# Mutating a minibinder against menaquinone-dependent protoporphyrinogen oxidase

The target is menaquinone-dependent protoporphyrinogen oxidase from Micrococcaceae.

Target sequence: MTTLIVTASHHGSTREIAERVAEVLRTTQQVETVVEDVAGSAAWLDTADAVIVAAPVYGGKLEKSAKAFLDSRRAELARKSLVILYSGAAPLPDRRLAEQLATYGAREVRYVRGALVEERLSGLEKLKITLVKGQYGDFRDWNAIEHWAKGLGGHGVS

Starting binder: DEFEFEFTEELEREMREAFREFLREEAEEEGLSEEEVRAEVEEFEEFIEFLRRNGKKSSENDVI

This is the structural model for those sequences.
């Protein structure tokens, strides 16, 4: 049994979440787990029994390549165990986006907070944060992410 | 009490002026291709559209 984590990330914070989830699955549940960007995911999709899509939210929308992956692979993903993990800076997820993501047949749609690390952002991204008086920070709750990942296989062998 | 970010025509005008100044400063520092300018303009316009759609009831937390 292999789990594929398909990730999209402009600045690495969501990839880091995906890698931490993969490490938890490998070490605590002994699940073979592969982390790939959307572009490299096709090589693994046929053999994976479970797929986690891990992608950031920009402007209230899921990252474009992750969205395209979900749309174009809908039939394939319907035959697998699908989890959608998405990350944003907001303390609470956008309800409209959560409803849209629920339409893909995932067994779980999960929001976690990400990071706005000034050193990793473009000049335009920094301008946008300034204009809305936003705050930089690393909002990732690694204990919560790890706890959640431990529960993905349930509590034991079934 | 719901906390609202109020997106007004005056604020949009100020944001557009700030964006134009940002582009001028980038051009002075690095020189931008037409493709690079177009990409940044498109990104900024998406940001403005997001604020218009959500500005009366959303927080600043989803702008990036």
């Amino acid at each position: 049994m292999t789990t594929l984590i398909v990730t999209a990330s402009h600045h690495g914070s969501t990839r880091e979440i995906a890698e931490r989830v993969a490490e938890v699955l490998r070490t605590t549940q002994q699940v073979e787990t592969v982390v790939e960007d959307v572009a490299g995911s096709a090589a693994w999709l046929d053999t994976a029994d479970a797929v986690i899509v891990a992608a950031p939210v920009y402007g209230g929308k899921l990252e474009k390549s992750a969205k395209a992956f979900l749309d174009s692979r809908r039939a394939e993903l319907a035959r697998k165990s699908l989890v959608i993990l998405y990350s944003g800076a907001a303390p609470l997820p956008d309800r409209r986006l959560a409803e849209q993501l629920a339409t893909y047949g995932a067994r779980e749609v999960r929001y976690v907070r990400g990071a706005l690390v000034e050193e990793r952002l473009s000049g335009l991204e920094k301008l946008k944060i300034t204009l809305v008086k936003g705050q930089y920070g690393d909002f990732r709750d690694w204990n919560a992410i790890e706890h959640w990942a431990k529960g993905l296989g349930g509590h034991g062998v079934s | 009490d719901e906390f609202e970010f109020e997106f007004t025509e005056e604020l949009e005008r100020e944001m557009r002026e700030a964006f134009r100044e940002f582009l001028r400063e980038e051009a002075e520092e690095e020189g931008l291709s037409e493709e690079e300018v177009r990409a940044e303009v498109e990104e900024f316009e998406e940001f403005i559209e997001f604020l218009r759609r959500n500005g009366k009831k959303s927080s600043e937390n989803d702008v990036i």

Every structure here is computed, and every statement about binding is inferred from those models rather than measured.

## F47K

F47K, in the binder's second helix, is predicted to bind far worse than the starting design, our initial reference. Phe47 lies against the target's Lys128, Leu131 and Val132, whereas the mutant cannot be placed reliably on the target. A lysine here would bring positive charge next to Lys128 and onto a hydrophobic surface, which probably explains the loss. The reference stays.

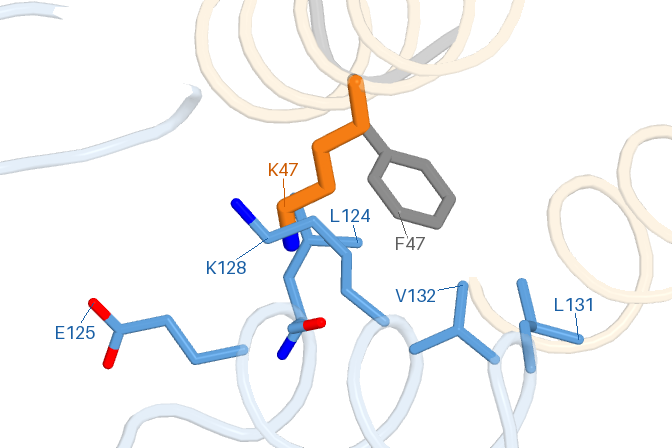
F47K laid onto the earlier pose, with the old side chain gray, the new one orange, and target Leu124, Glu125, Lys128, Leu131 and Val132 blue. The close-ups each come from a single predicted structure, whose polar contacts are dashed; the text follows the consensus of the predictions, so the two can differ.

## M15V+F47L

With M15V+F47L, predicted affinity falls steeply, and neither mutation is kept. In the reference, Met15 on the first helix and Phe47 on the second converge on target Leu131. The mutant has no trustworthy binding mode. Both replacements are hydrophobic but smaller, so they may leave this patch poorly covered, though the pair does not separate their effects.

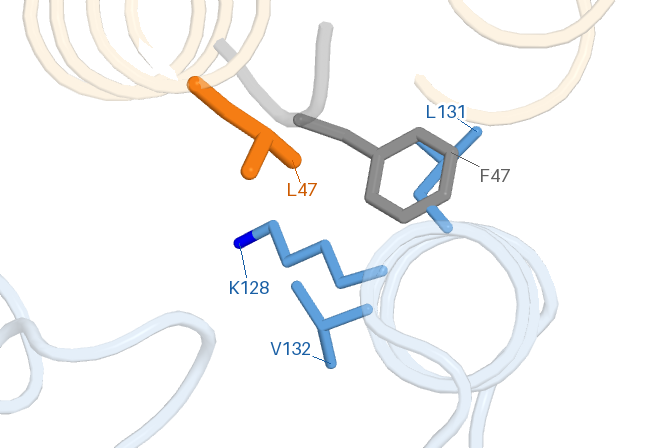
F47L beside target Lys128, Leu131 and Val132.

## D1N

D1N ranks higher and becomes the reference. Neither Asp1 nor Asn1, at the binder's N-terminus, makes a lasting contact with the target. The differences lie elsewhere: binder Glu60 now meets target Gln135, and binder Ile64 gains contact with target Val132 and a backbone hydrogen bond to Gly59. Binder Phe47 loses touch with target Leu131. How removing the terminal side chain's charge leads to this is unclear.

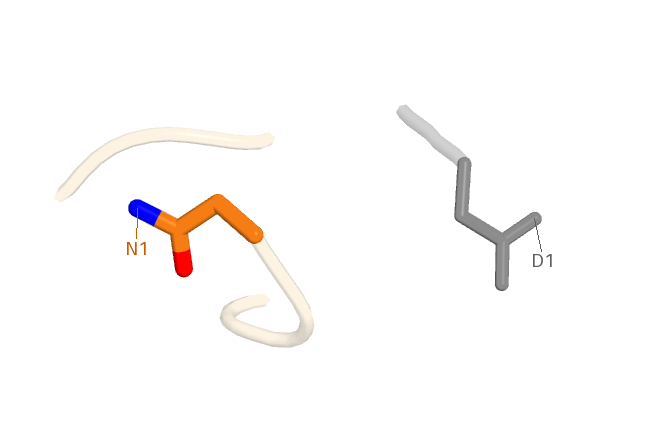
D1N, with the old binder laid onto the new pose and no target residue near enough to draw.

## F19W

F19W is predicted to bind worse and is dropped. Trp19, on the first helix, touches target Leu124 and Leu127 just as Phe19 does. However, binder Glu43 gives up its contact with target Leu124 and its salt bridge to Lys128, pairing with target Lys64 instead. The larger ring may disturb the neighboring packing without reaching any new partner itself.

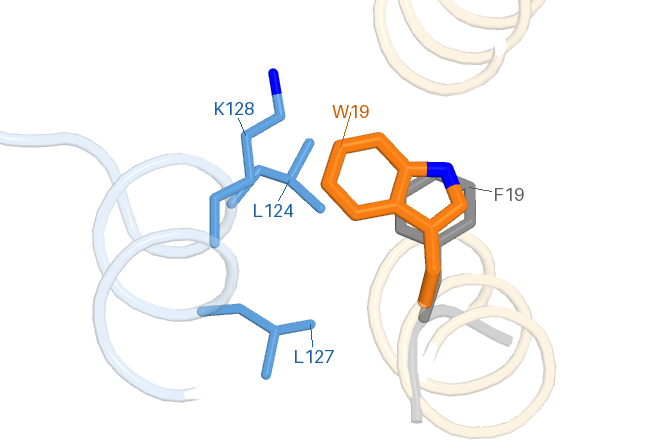
F19W with target Leu124, Leu127 and Lys128.

## F47R+I64S

The double mutant F47R+I64S ranks far lower, so the reference holds. Before mutation, Phe47 rests on target Lys128 and Val132, while the C-terminal Ile64 sits among target Leu116, Ile129 and Val132. Afterwards, no dependable complex emerges. Both mutations put polar groups against largely nonpolar surface, and either could be responsible.

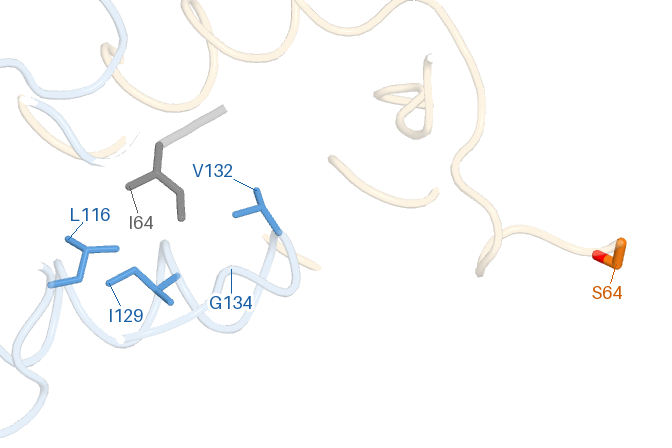
I64S laid onto the earlier pose, among target Leu116, Ile129, Val132 and Gly134.

## E42M

E42M leaves predicted affinity about the same and is not carried forward. Glu42, on the second helix, only grazes target Lys64, and Met42 finds no consistent partner. The position seems too peripheral for either the charge or the added hydrophobic surface to matter much.

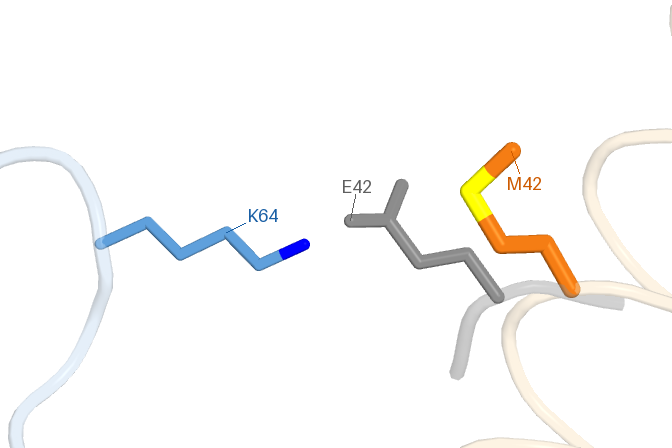
E42M near target Lys64.

## E46F

E46F also ranks level with the reference, which stays. Glu46, on the second helix, makes only glancing contact with target Lys61, whereas Phe46 settles against it. A ring can lie along a lysine's aliphatic stem, but any benefit may be offset by giving up an acid near a positive charge.

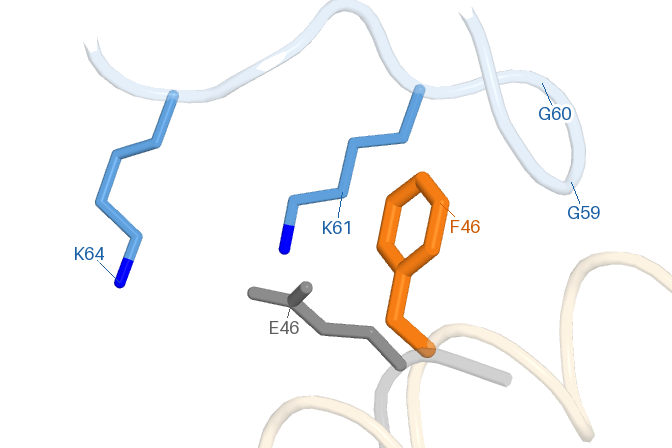
E46F with target Gly59, Gly60, Lys61 and Lys64.

## F44I

Predicted affinity falls with F44I, and the mutation is discarded. Phe44, on the second helix, just brushes target Leu124 and Leu131. Ile44 engages Leu124 more fully, but the binder shifts. Its Ala18 and Phe19 pick up target Leu131, and Phe19 also reaches Lys128. Meanwhile, in the binder's C-terminal loop, Glu60 leaves target Gln135, and Asn61 loses both target Ala89 and its hydrogen bond to the Gln135 backbone. Phe44 may help seat the helices so that this loop can bind too.

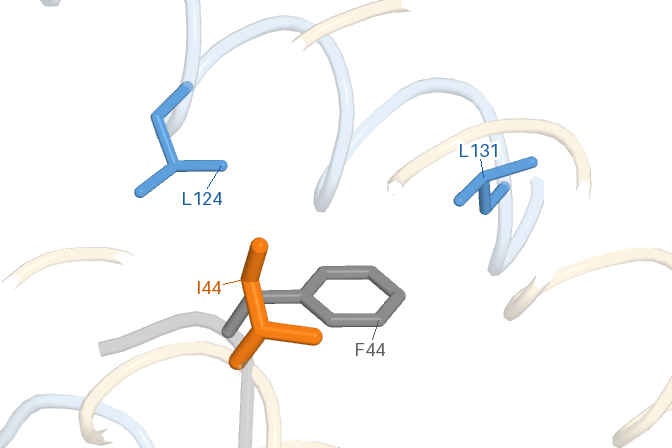
F44I beside target Leu124 and Leu131.

## A18V+L51I

A18V+L51I is predicted to bind worse, and both mutations are left behind. On the first helix, Val18 turns alanine's marginal contact with target Leu131 into a firm one. On the second, Ile51 largely loses the hold that Leu51 has on target Val132. Binder Ile64 also leaves Val132 and Glu60 leaves target Gln135, although Phe47 regains target Leu131 and Ile64 reaches target Glu125. Poorer coverage of Val132 could be the cost, as could placing β-branched residues in helices.

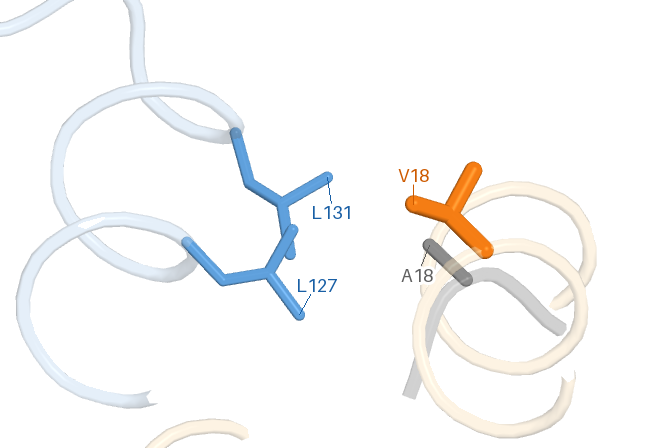
A18V next to target Leu127 and Leu131.

## F47L

F47L alone ranks far below the reference and is rejected. Phe47 contacts target Lys128 and Val132, but with Leu47 the binder has no convincing placement. This mutation is therefore damaging even without M15V. Hydrophobicity alone appears insufficient here, and the site probably needs the reach and broad face of an aromatic ring.

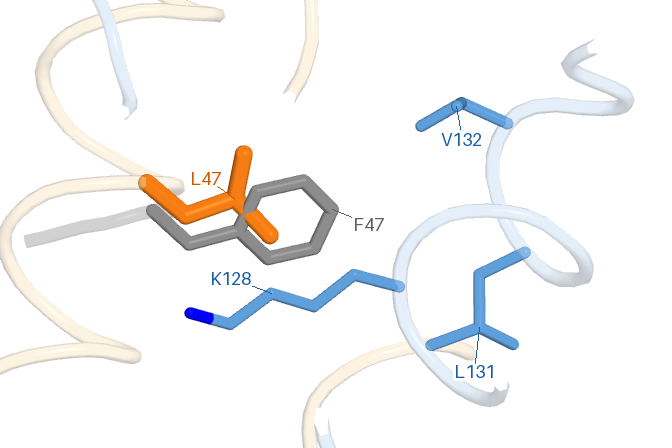
F47L with target Lys128, Leu131 and Val132.

## F22G

F22G causes a large drop in predicted affinity, so Phe22 stays. Its ring extends from the first helix across target Gly123, Leu124 and Leu127, where the glycine's lack of a side chain allows a close approach. The mutant's position on the target is uncertain. Gly22 removes that packing surface and is also a poor helix former, and both effects may contribute.

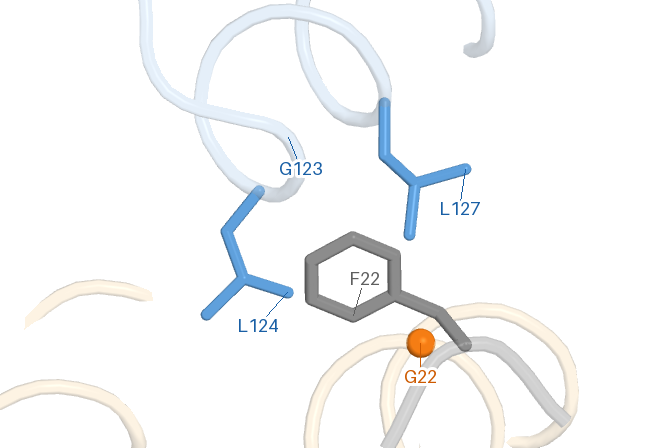
F22G opposite target Gly123, Leu124 and Leu127.

## R53E

R53E ranks lower and is not kept. Arg53, on the second helix, lies against target Arg96 despite their like charges, while Glu53 hardly reaches it. Binder Phe47 recovers target Leu131, but the loop residues Glu60 and Asn61 lose their interactions with target Gln135, and Asn61 also leaves target Ala89. Arginines can stack with one another, so packing and reach may count for more here than complementary charge.

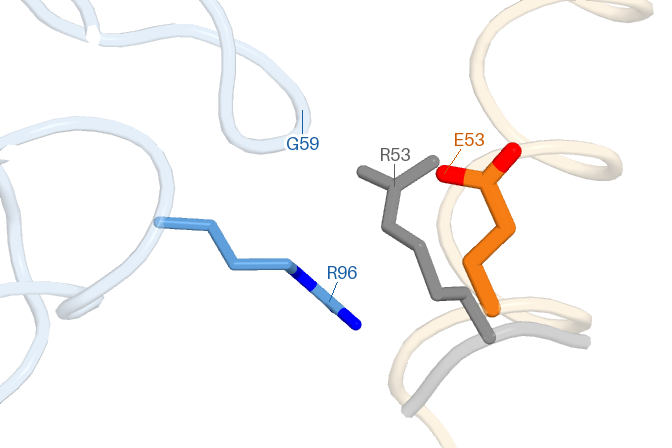
R53E with target Gly59 and Arg96.

## F47W+D62S

F47W+D62S is predicted to bind better, and both mutations join D1N in the reference. Trp47 retains target Lys128 and Val132 and extends to Leu131. In the loop, Ser62 skims target Ala90 and Pro91 much as Asp62 does. Binder Glu60 moves from target Gln135 to Val132 and Lys133, while binder Leu51 loses Val132. The broader indole is a plausible source of the gain, consistent with the other mutants at position 47, but a contribution from D62S cannot be excluded.

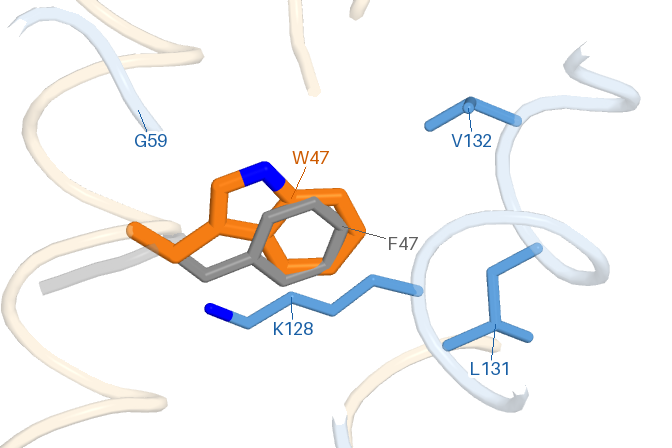
F47W with target Gly59, Lys128, Leu131 and Val132.

## E60P

Predicted affinity rises with E60P, making this mutant the reference. Like Glu60, Pro60 touches target Val132 and Lys133, and it adds Gly134. Elsewhere, binder Glu40 loses contact with target Leu124. Proline offers a compact nonpolar ring and restricts the backbone, so it may hold the C-terminal loop in a shape that fits the end of the target helix.

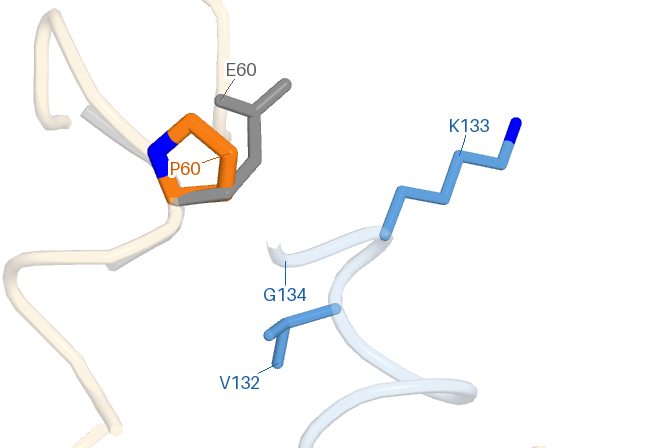
E60P alongside target Val132, Lys133 and Gly134.

## N61H

N61H makes no clear difference to the ranking, and Asn61 is retained. In the loop, Asn61 touches target Ala89 and hydrogen-bonds to the Gln135 backbone. His61 preserves both interactions, nestles against target Gly134, Gln135 and Phe139, and adds a main-chain hydrogen bond with Ala90. The contacts do not explain why this richer network brings no predicted gain.

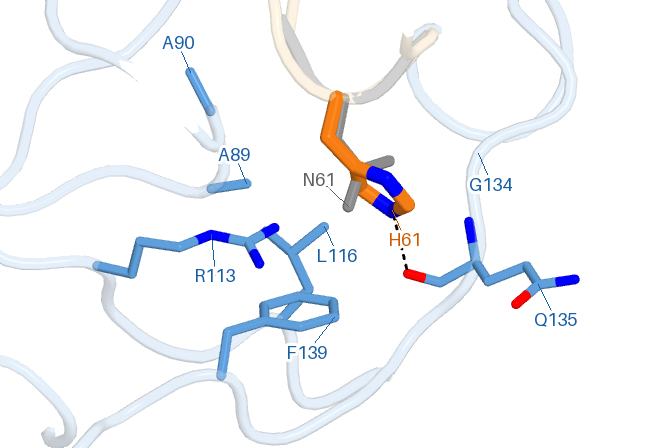
N61H among target Ala89, Ala90, Arg113, Leu116, Gly134, Gln135 and Phe139.

## A18D

The A18D mutant is predicted to bind about as well as the reference, which remains in place. Both Ala18 and Asp18 contact target Leu131 from the first helix. Tolerance of a charge beside leucine suggests a position on the rim of the interface, where the carboxylate can stay in water.

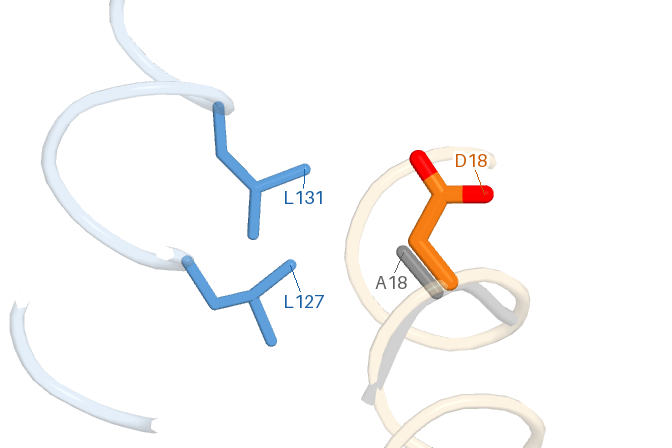
A18D beside target Leu127 and Leu131.

## F5V+P60R

Together, F5V+P60R rank lower, and neither is adopted. Phe5, in the N-terminal loop, leans on target Val132, which the shorter Val5 scarcely reaches. Arg60 keeps target Lys133 and hydrogen-bonds to the Val132 backbone, but lacks proline's packing against Val132 and Gly134. Binder Ile64 also loses target Leu116, while binder Phe19 gains Leu127. Both mutations thin the packing around Val132, so either might account for the decline.

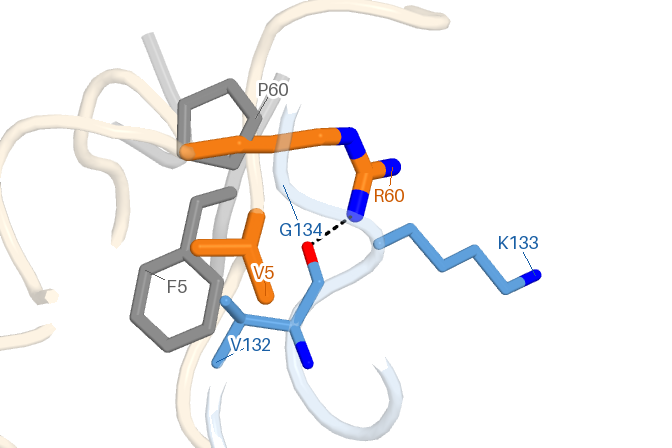
P60R and F5V with target Val132, Lys133 and Gly134.

## E43D

With E43D, predicted affinity is essentially unchanged, and Glu43 stays. From the second helix, Glu43 lies against target Leu124 and Lys128 and forms a salt bridge with the latter. The shorter Asp43 loses the packing but bridges to both Lys128 and target Lys61. The added charge pairing may balance the lost contact.

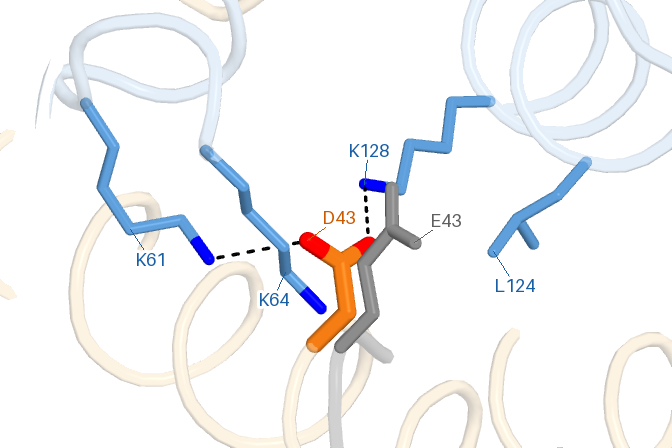
E43D with target Lys61, Lys64, Leu124 and Lys128.

## The final design and what the target wants

The best design carries D1N+F47W+E60P+D62S. It ranks far higher than the starting binder, and its interface is predicted with confidence.

Final binder: NEFEFEFTEELEREMREAFREFLREEAEEEGLSEEEVRAEVEEFEEWIEFLRRNGKKSSPNSVI

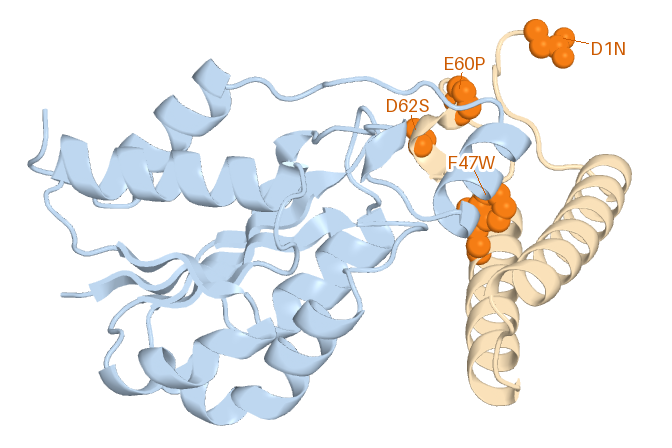
The whole final complex, with the target pale blue, the binder pale orange and the side chains that differ from the start as orange spheres.

The predictions favor broad hydrophobic coverage of the target helix running from Gly123 to Val132. Binder position 47 calls for a large aromatic, with tryptophan spanning target Lys128, Leu131 and Val132 in the best design. Binder Phe22 and Phe19 cover the Leu124 end, Met15 meets target Leu131, and Phe5 and Val63 close around target Val132. An acid at binder position 43, either glutamate or aspartate, pairs with target Lys128.

The models also favor a well-seated C-terminal loop. Binder Pro60 fits against target Val132 to Gly134, and asparagine or histidine at 61 hydrogen-bonds to the target's Gln135 backbone. Binder Ile64 combines hydrophobic contact around target Leu116 and Ile129 with a backbone bond to Gly59. Asn1 is preferred to aspartate for no evident structural reason.

The changes most strongly disfavored are lysine or leucine at binder position 47 and glycine at 22, along with the F47R+I64S pair. Tryptophan at 19, isoleucine at 44 and glutamate at 53 also lower predicted affinity, each while displacing contacts elsewhere. Positions 18, 42 and 46 tolerate the single mutations tried, and added contacts alone, as at 46 and 61, do not ensure better predicted binding.